One leucine stands out on the surface of this target, a phytocyanin domain-containing protein from Lithospermum erythrorhizon. It projects from a helix, and several side chains of an 84-residue minibinder gather around it.

Target sequence: MANSAAKFMCMFLILSMSSQSLATEYLVGGSSGWSSPSVLIPWLSGKVFHLATFNCRIIVFKYLPALHTVAIVDLNSYNSCHLNVIIDLYASLTGETRITLTKTGLLHITSNIGLDCLLGLKIAIDVQV

Starting binder: SAARRLQQLRVLEALEDALWMAERMEDPRAFLEEVFERLKDVADDKEVLRRFKEVLEEGEDDEDLLERFKDFVDWVREYFAAQN

Predicted starting complex, target first:
């Protein structure tokens, strides 16, 4: 599958320490990490997210372990913050989640812990070609 | 205890985030009511919950509600500080 090849390419580029324009990491929230809406909303502004092909494209979430998760959800769950449909769930023991952008279109990303979604710990990104 | 202090910090952080969001929403009352309902499942402190409910009941319009909620968040910060 094309997304499997993209994941291998990203791993190869990272392991070879390539820093060329072919490898892009989107560090969500910058130095503040996967945190409050006061950080995430300005961080998201003006960003374009591209599909990983030969260009390694990884979205990176940093958080304290156990305090947050990374959950990819459907649109209804994202809007309502009643997370009835969770497509993928990541709960890192190190507090870092790395996701290769392997499909175009909308991704709705939040945390399934406590009030996180309701309190704005969520982003919606449109992955472009 | 350390667990209690962590719970207090999580509750205070949640209320501060809620204030930030409510100040930027078209319908802050509906939002804060949802926050209250969900906070009941997380927070143990009955006085915090009682005062939050009072804010929702006593706020007349959105501006008054937001001012009362801001004062409430400030009160929670001091109230938790006094316990540690």
């Amino acid at each position: 599958m094309a997304n499997s090849a993209a994941k291998f390419m990203c791993m190869f580029l990272i392991l070879s320490m390539s820093s060329q324009s072919l490898a892009t990491e989107y560090l969500v929230g910058g130095s503040s990490g996967w945190s409050s809406p006061s950080v995430l909303i300005p961080w998201l502004s003006g960003k374009v997210f591209h599909l990983a092909t030969f260009n390694c494209r990884i979205i990176v979430f940093k958080y304290l372990p156990a305090l947050h998760t990374v959950a990819i959800v459907d649109l209804n769950s994202y809007n309502s913050c009643h997370l009835n449909v969770i497509i993928d769930l990541y709960a890192s023991l190190t507090g870092e989640t790395r996701i290769t952008l392997t499909k175009t279109g909308l991704l709705h990303i939040t945390s399934n812990i406590g009030l996180d979604c309701l309190l704005g710990l969520k982003i919606a990104i449109d992955v472009q070609v | 205890s350390a667990a209690r202090r962590l719970q207090q910090l999580r509750v205070l952080e949640a209320l501060e985030d809620a204030l930030w969001m409510a100040e930027r929403m078209e319908d802050p009352r509906a939002f804060l009511e949802e926050v209250f309902e969900r906070l009941k499942d997380v927070a143990d402190d009955k006085e915090v919950l009682r005062r939050f409910k009072e804010v929702l009941e006593e706020g007349e319009d959105d501006e008054d509600l937001l001012e009362r909620f801001k004062d409430f968040v400030d009160w929670v910060r001091e109230y938790f500080a006094a316990q540690n």

That leucine is the target's L118. The binder's second helix meets it along with C81, H82 and L115, while the first helix lies over the target's P37, S38, I41, L119 and G120. Every structure and outcome here is a computed view of the interface, with no laboratory measurement behind it. Each mutant carries substitutions in the binder and is compared with the template, the best design so far.

Problem. R38, on the binder's second helix, hydrogen-bonds to the target's H82 and the backbone of C81, and lies against C81, L115 and L118. What does R38F do?

Solution. The mutant is a poorer predicted binder and cannot be placed reliably on the target. Phenylalanine could cover leucines, but it probably misses arginine's ability to donate hydrogen bonds.

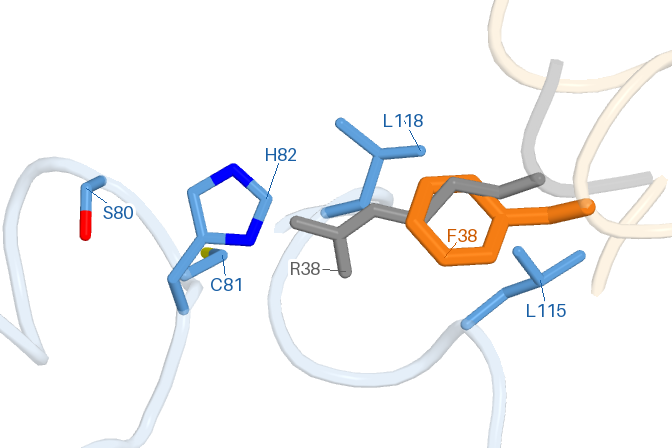
R38F beside the target's C81, H82, L115 and L118, with the old side chain gray, the new one orange and target residues blue. Here and below, any dashes link polar atoms that lie close in one sampled model; the text follows the consensus of the predictions, so the two can differ.

Problem. The neighboring binder residue, L39, only grazes the target's L115. How does L39Y fare?

Solution. It ranks lower, and its position on the target is uncertain. So faint a contact explains little, though the ring may disturb the binder's own packing.

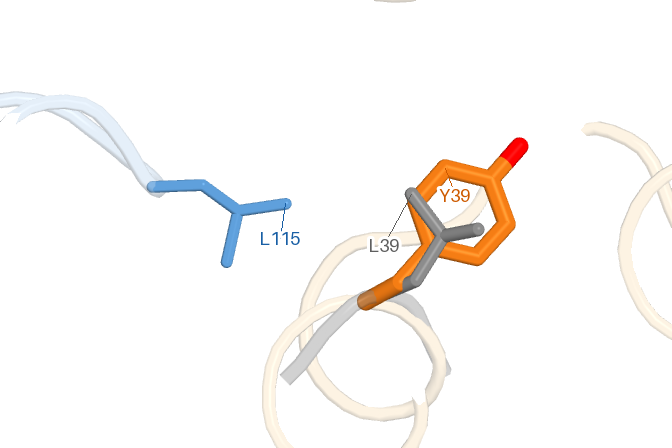
L39Y with the target's L115.

Problem. M21, on the first helix, rests on the target's P37, L119 and G120, while L39 brushes L115. What follows from M21Q with L39E?

Solution. The pair underperforms in silico, with no dependable arrangement of the complex. Both substitutions put polar groups near nonpolar surface, and either could be responsible.

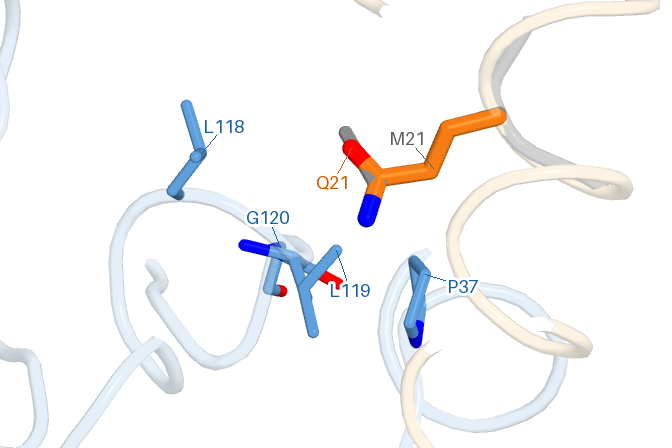
M21Q with the target's P37, L118, L119 and G120.

Problem. The binder's W20 covers the target's P37, S38 and I41, and V35 sits against L118. What happens with W20R and V35L?

Solution. Together they are predicted to destabilize the complex, leaving the binder's placement unresolved. Losing the broad tryptophan ring is a plausible cause, but so is the reshaped side chain at 35.

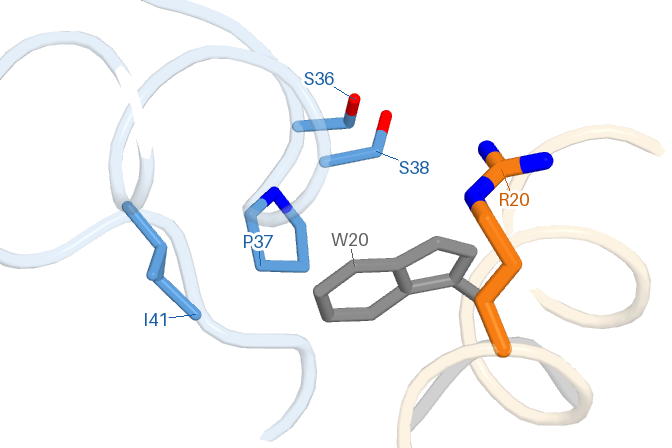
W20R with the target's S36, P37, S38 and I41.

Problem. Return to R38, with its hydrogen bonds to the target's C81 and H82. How does R38Y compare?

Solution. This mutant ranks lower, with no trustworthy fit. Tyrosine can donate a hydrogen bond, but its rigid ring presumably cannot reproduce the reach and charge of arginine.

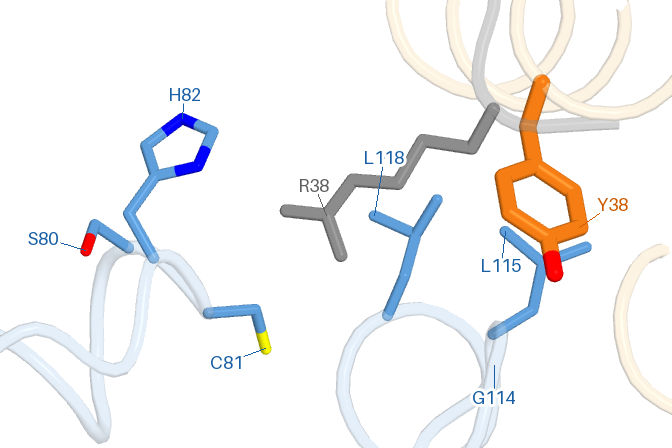
R38Y with the target's C81, H82, G114, L115 and L118.

Problem. V35 and R38 both touch the target's L118, and R38 also reaches C81, H82 and L115. What do V35D and R38M do together?

Solution. They make a poorer predicted binder whose docking is doubtful. Aspartate brings charge against a leucine, and methionine lacks arginine's polar tip; the two possible costs cannot be separated.

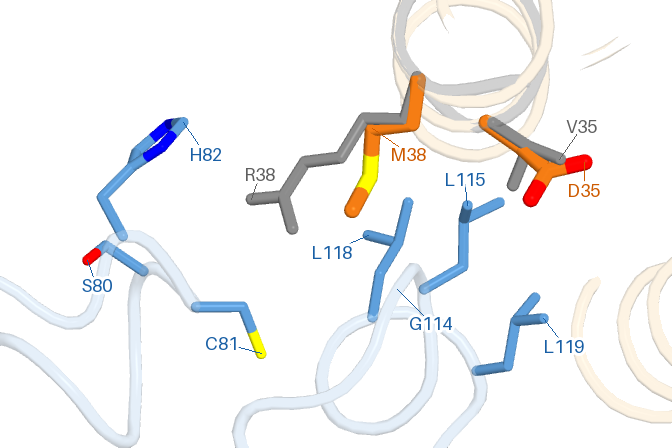
R38M and V35D with the target's C81, H82, L115, L118 and L119.

Problem. On the first helix, R10 skims the target's A66, L67 and I113, while W20 lies across P37, S38 and I41. What about R10F with W20N?

Solution. The mutant underperforms in silico and finds no convincing placement. Asparagine is probably too small and polar to replace tryptophan, although R10F may share the blame.

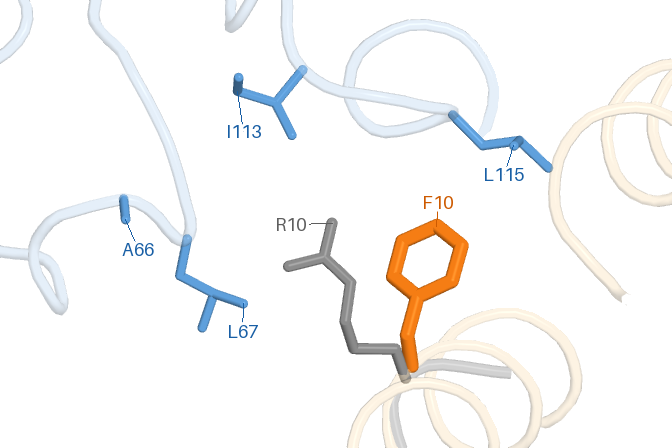
R10F with the target's A66, L67, I113 and L115.

Problem. The binder's E34 leans on the target's L118, one helical turn from R38 and its bonds to C81 and H82. What comes of E34S with R38K?

Solution. The combination ranks lower, and the predicted complex is unreliable. Lysine keeps the charge without arginine's flat, forked head, and serine may fall short of L118. Either could matter.

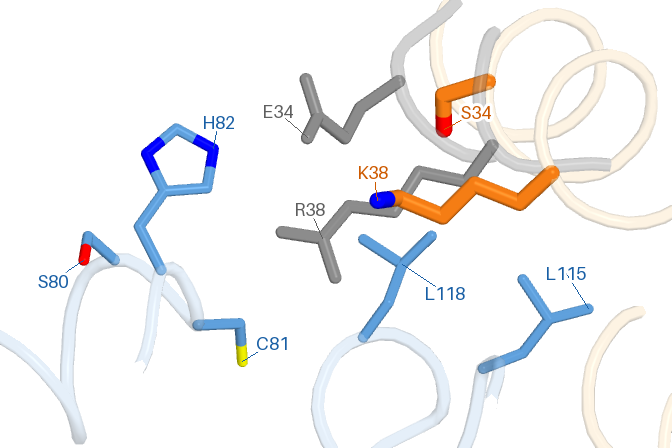
R38K and E34S with the target's C81, H82, L115 and L118.

Problem. D17, on the first helix, makes only glancing contact with the target's S36, P37 and L119. What is the effect of D17E?

Solution. It is predicted to destabilize the complex, and no clear binding mode emerges. The charge is unchanged, which suggests that side-chain length matters here.

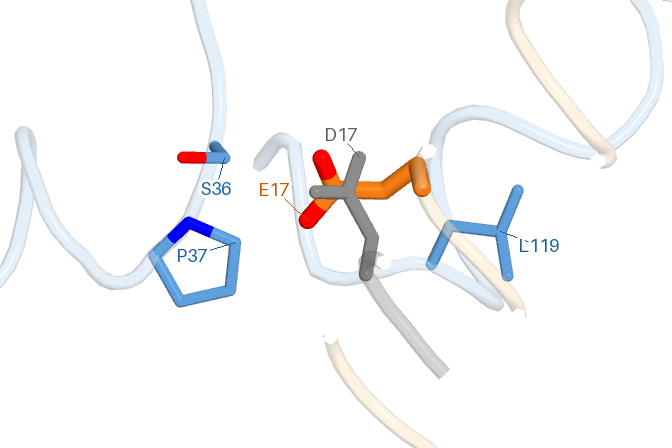
D17E with the target's S36, P37 and L119.

Problem. F31, on the second helix, presses against the target's L118. What does F31Y do?

Solution. The mutant is a better predicted binder and becomes the template. Y31 keeps the contact with L118 and hydrogen-bonds to its backbone, so the added hydroxyl probably anchors a ring that already fits. Elsewhere, D17 settles against the target's S36 and P37 and hydrogen-bonds to S36, while M21 gives up L119 and R38 no longer rests on C81.

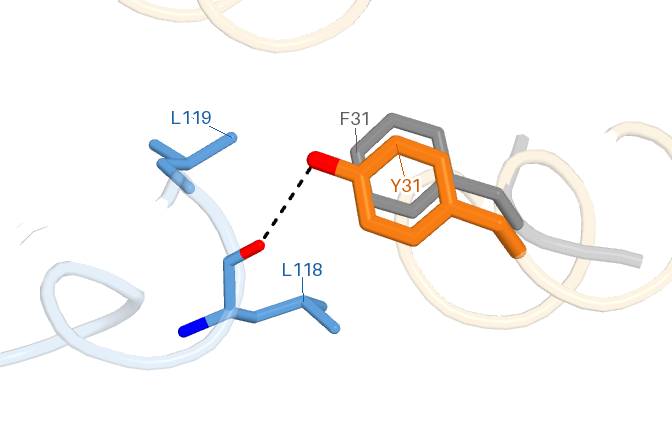
F31Y with the target's L118 and L119.

Problem. In this template, D17 holds the target's S36 and P37, and the binder's E13 just approaches S36. How do E13H and D17E fare?

Solution. The mutant ranks lower. H13 makes no lasting contact with the target, and E17 lies against L119 in place of S36 and P37. The longer acid may overshoot the serine, consistent with the earlier D17E result, though H13 could contribute.

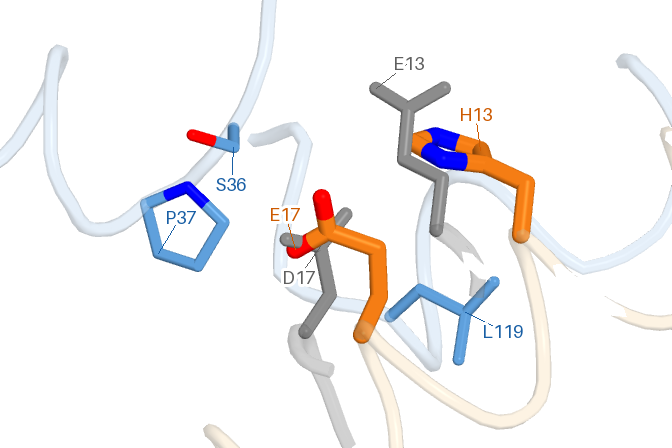
D17E and E13H with the target's S36, P37 and L119.

Problem. The binder's M21 now touches the target's P37 and G120. What does M21Q do by itself?

Solution. It is a far poorer predicted binder, without a credible position on the target. Glutamine is close to methionine in size, so the likely trouble is a polar amide on a patch that offers mainly nonpolar contact.

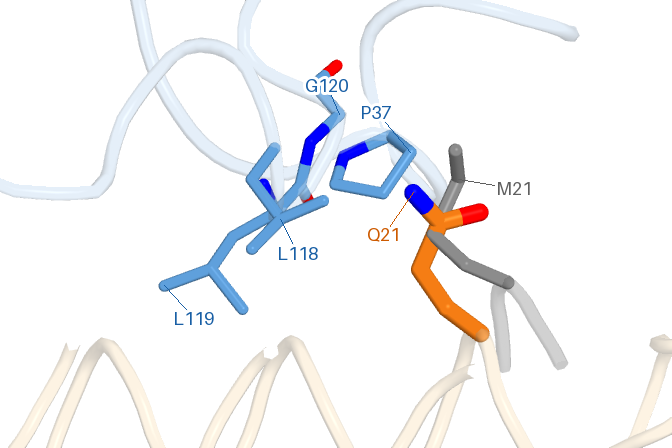
M21Q with the target's P37, L118, L119 and G120.

Problem. E34 still rests against the target's L118. What happens when E34R reverses its charge?

Solution. The mutant ranks far lower, and its placement becomes uncertain. Arginine could also lay its stem against a leucine, so the old contact does not explain the size of the drop.

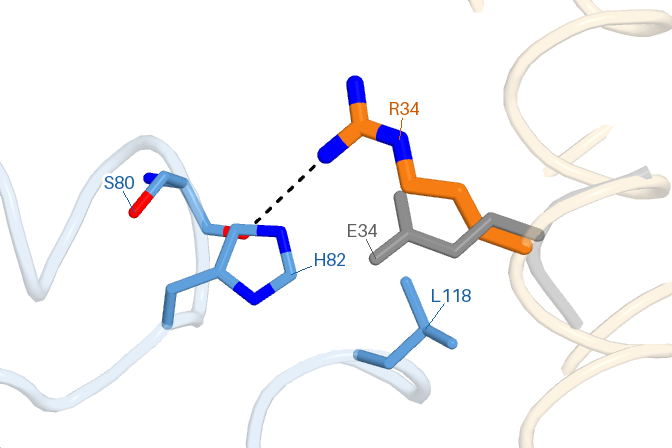
E34R with the target's S80, H82 and L118.

Problem. D17 hydrogen-bonds to the target's S36 and nestles against P37. How does D17S compare?

Solution. It underperforms in silico by a wide margin, with no settled fit. Serine is shorter and uncharged and may fail to reach S36. Taken with D17E, this suggests that aspartate has the length the spot needs.

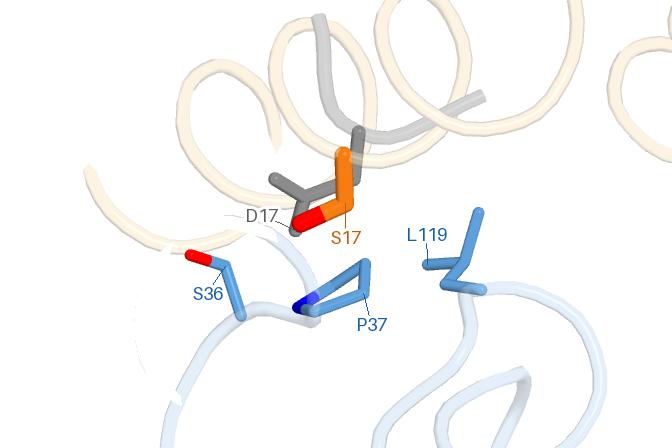
D17S with the target's S36, P37 and L119.

Problem. Consider E34 and its contact with the target's L118 again. What does E34Y bring?

Solution. The substitution is predicted to destabilize the complex greatly, and the binder cannot be located with confidence. A rigid ring may be awkward here, but the contacts give no firm reason.

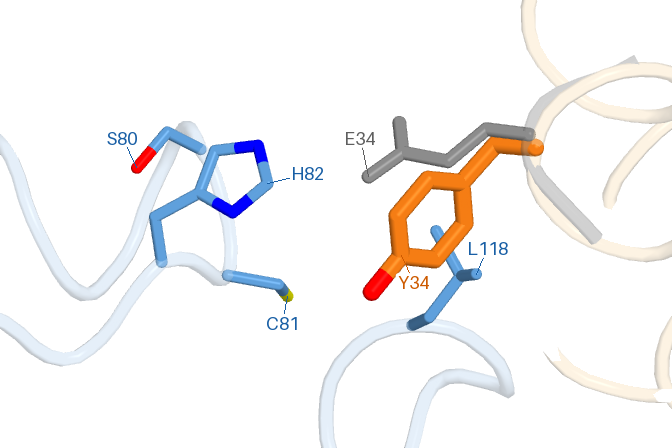
E34Y with the target's S80, C81, H82 and L118.

Problem. M21 lies over the target's P37 and G120. What is the result of M21L?

Solution. The mutant is a poorer predicted binder. L21 keeps P37 but trades G120 for L119; the binder's A14 also meets L119, and D17 loses its hydrogen bond to S36. Leucine seems better tolerated than glutamine, but its branched shape may nudge the first helix out of place.

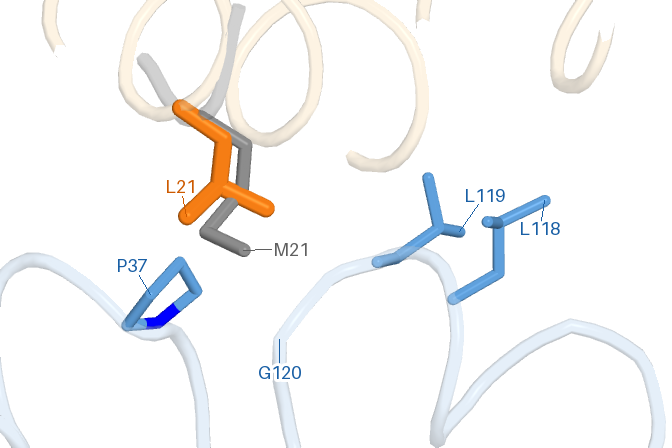
M21L with the target's P37, L118, L119 and G120.

Problem. V35 sits against the target's L118. What does V35L do alone?

Solution. It ranks far lower and yields no reliable complex. Both residues are hydrophobic, so the likely issue is space: the larger leucine may keep the second helix from seating against the target.

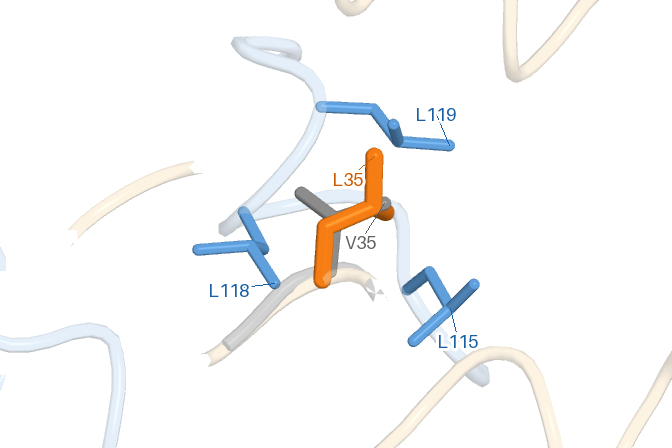
V35L with the target's L115, L118 and L119.

Problem. E13, on the first helix, lies at the fringe of the target's S36. How does E13K fare?

Solution. The mutant far outperforms the template in silico and replaces it. K13 hydrogen-bonds to S36, which its long, flexible side chain is well suited to reach. Sitting a turn from the binder's D17, it may also exchange repulsion between acids for an attraction that steadies the helix.

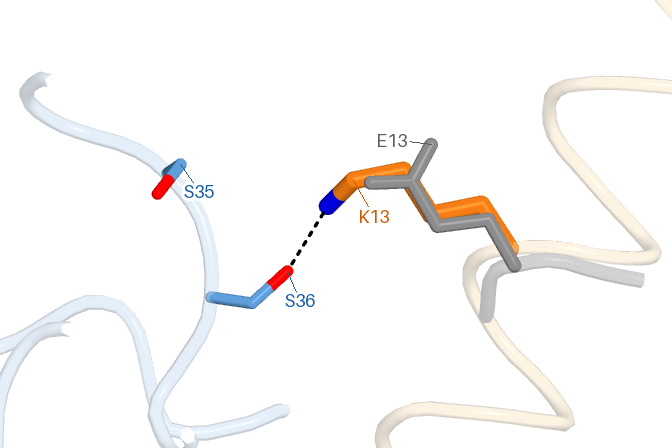
E13K with the target's S35 and S36.

Problem. E34 touches the target's L118, while F72, on the binder's fourth helix, has no regular contact with the target. What do E34R and F72L do together?

Solution. The mutant is a better predicted binder, and both substitutions are kept. R34 hydrogen-bonds to the target's H82 and the backbone of S80 and lies against H82 and L118; L72 stays clear of the target. Yet E34R alone ranked far lower on the previous template. The difference may come from L72 adjusting the binder's packing, from K13 securing the other helix, or from both, so neither new substitution earns the credit alone.

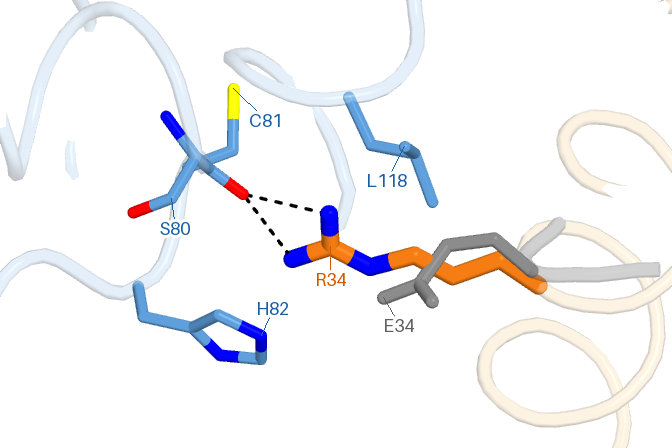
E34R with the target's S80, C81, H82 and L118.

The best design carries E13K, F31Y, E34R and F72L. It ranks far higher than the starting binder, and its interface is predicted with confidence.

Final binder: SAARRLQQLRVLKALEDALWMAERMEDPRAYLERVFERLKDVADDKEVLRRFKEVLEEGEDDEDLLERFKDLVDWVREYFAAQN

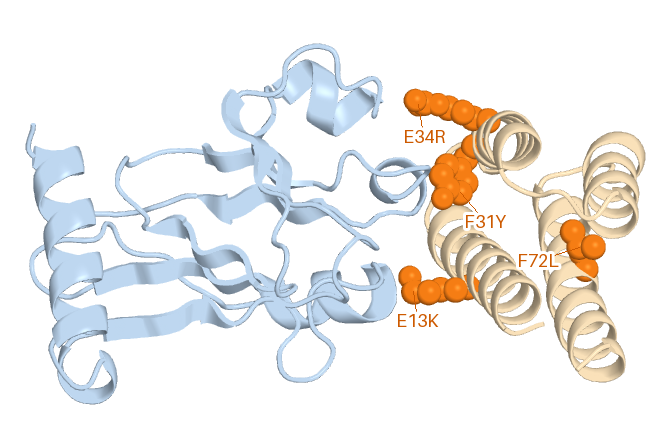
The final complex, with the target pale blue, the binder pale orange and side chains that differ from the start as orange spheres.

What, then, does this target want? The predictions favor nonpolar cover for its leucines, bordered by well-placed hydrogen bonds. On the binder's second helix, Y31 rests on L118 and bonds to its backbone, compact V35 fits against L118 and L119, and L39 and V42 meet L115. Position 38 favors arginine, which in the final design covers L115 and L118 and bonds to the backbone of G114. Arginine at 34 reaches S80 and H82, but is favored only in the design that also has K13 and L72.

On the first helix, the predictions favor lysine at 13 and aspartate at 17, both bonding to the target's S36, and flexible, nonpolar methionine at 21 over P37 and G120. Tryptophan at 20 spans P37, S38 and I41 and looks worth keeping, though it was only ever replaced alongside another residue.

They disfavor aromatic rings at 34, 38 and 39, extra bulk at 35, a longer or shorter side chain at 17, and a polar or branched one at 21. Even conservative substitutions can be costly in these models, so shape and reach deserve as much attention as chemical class.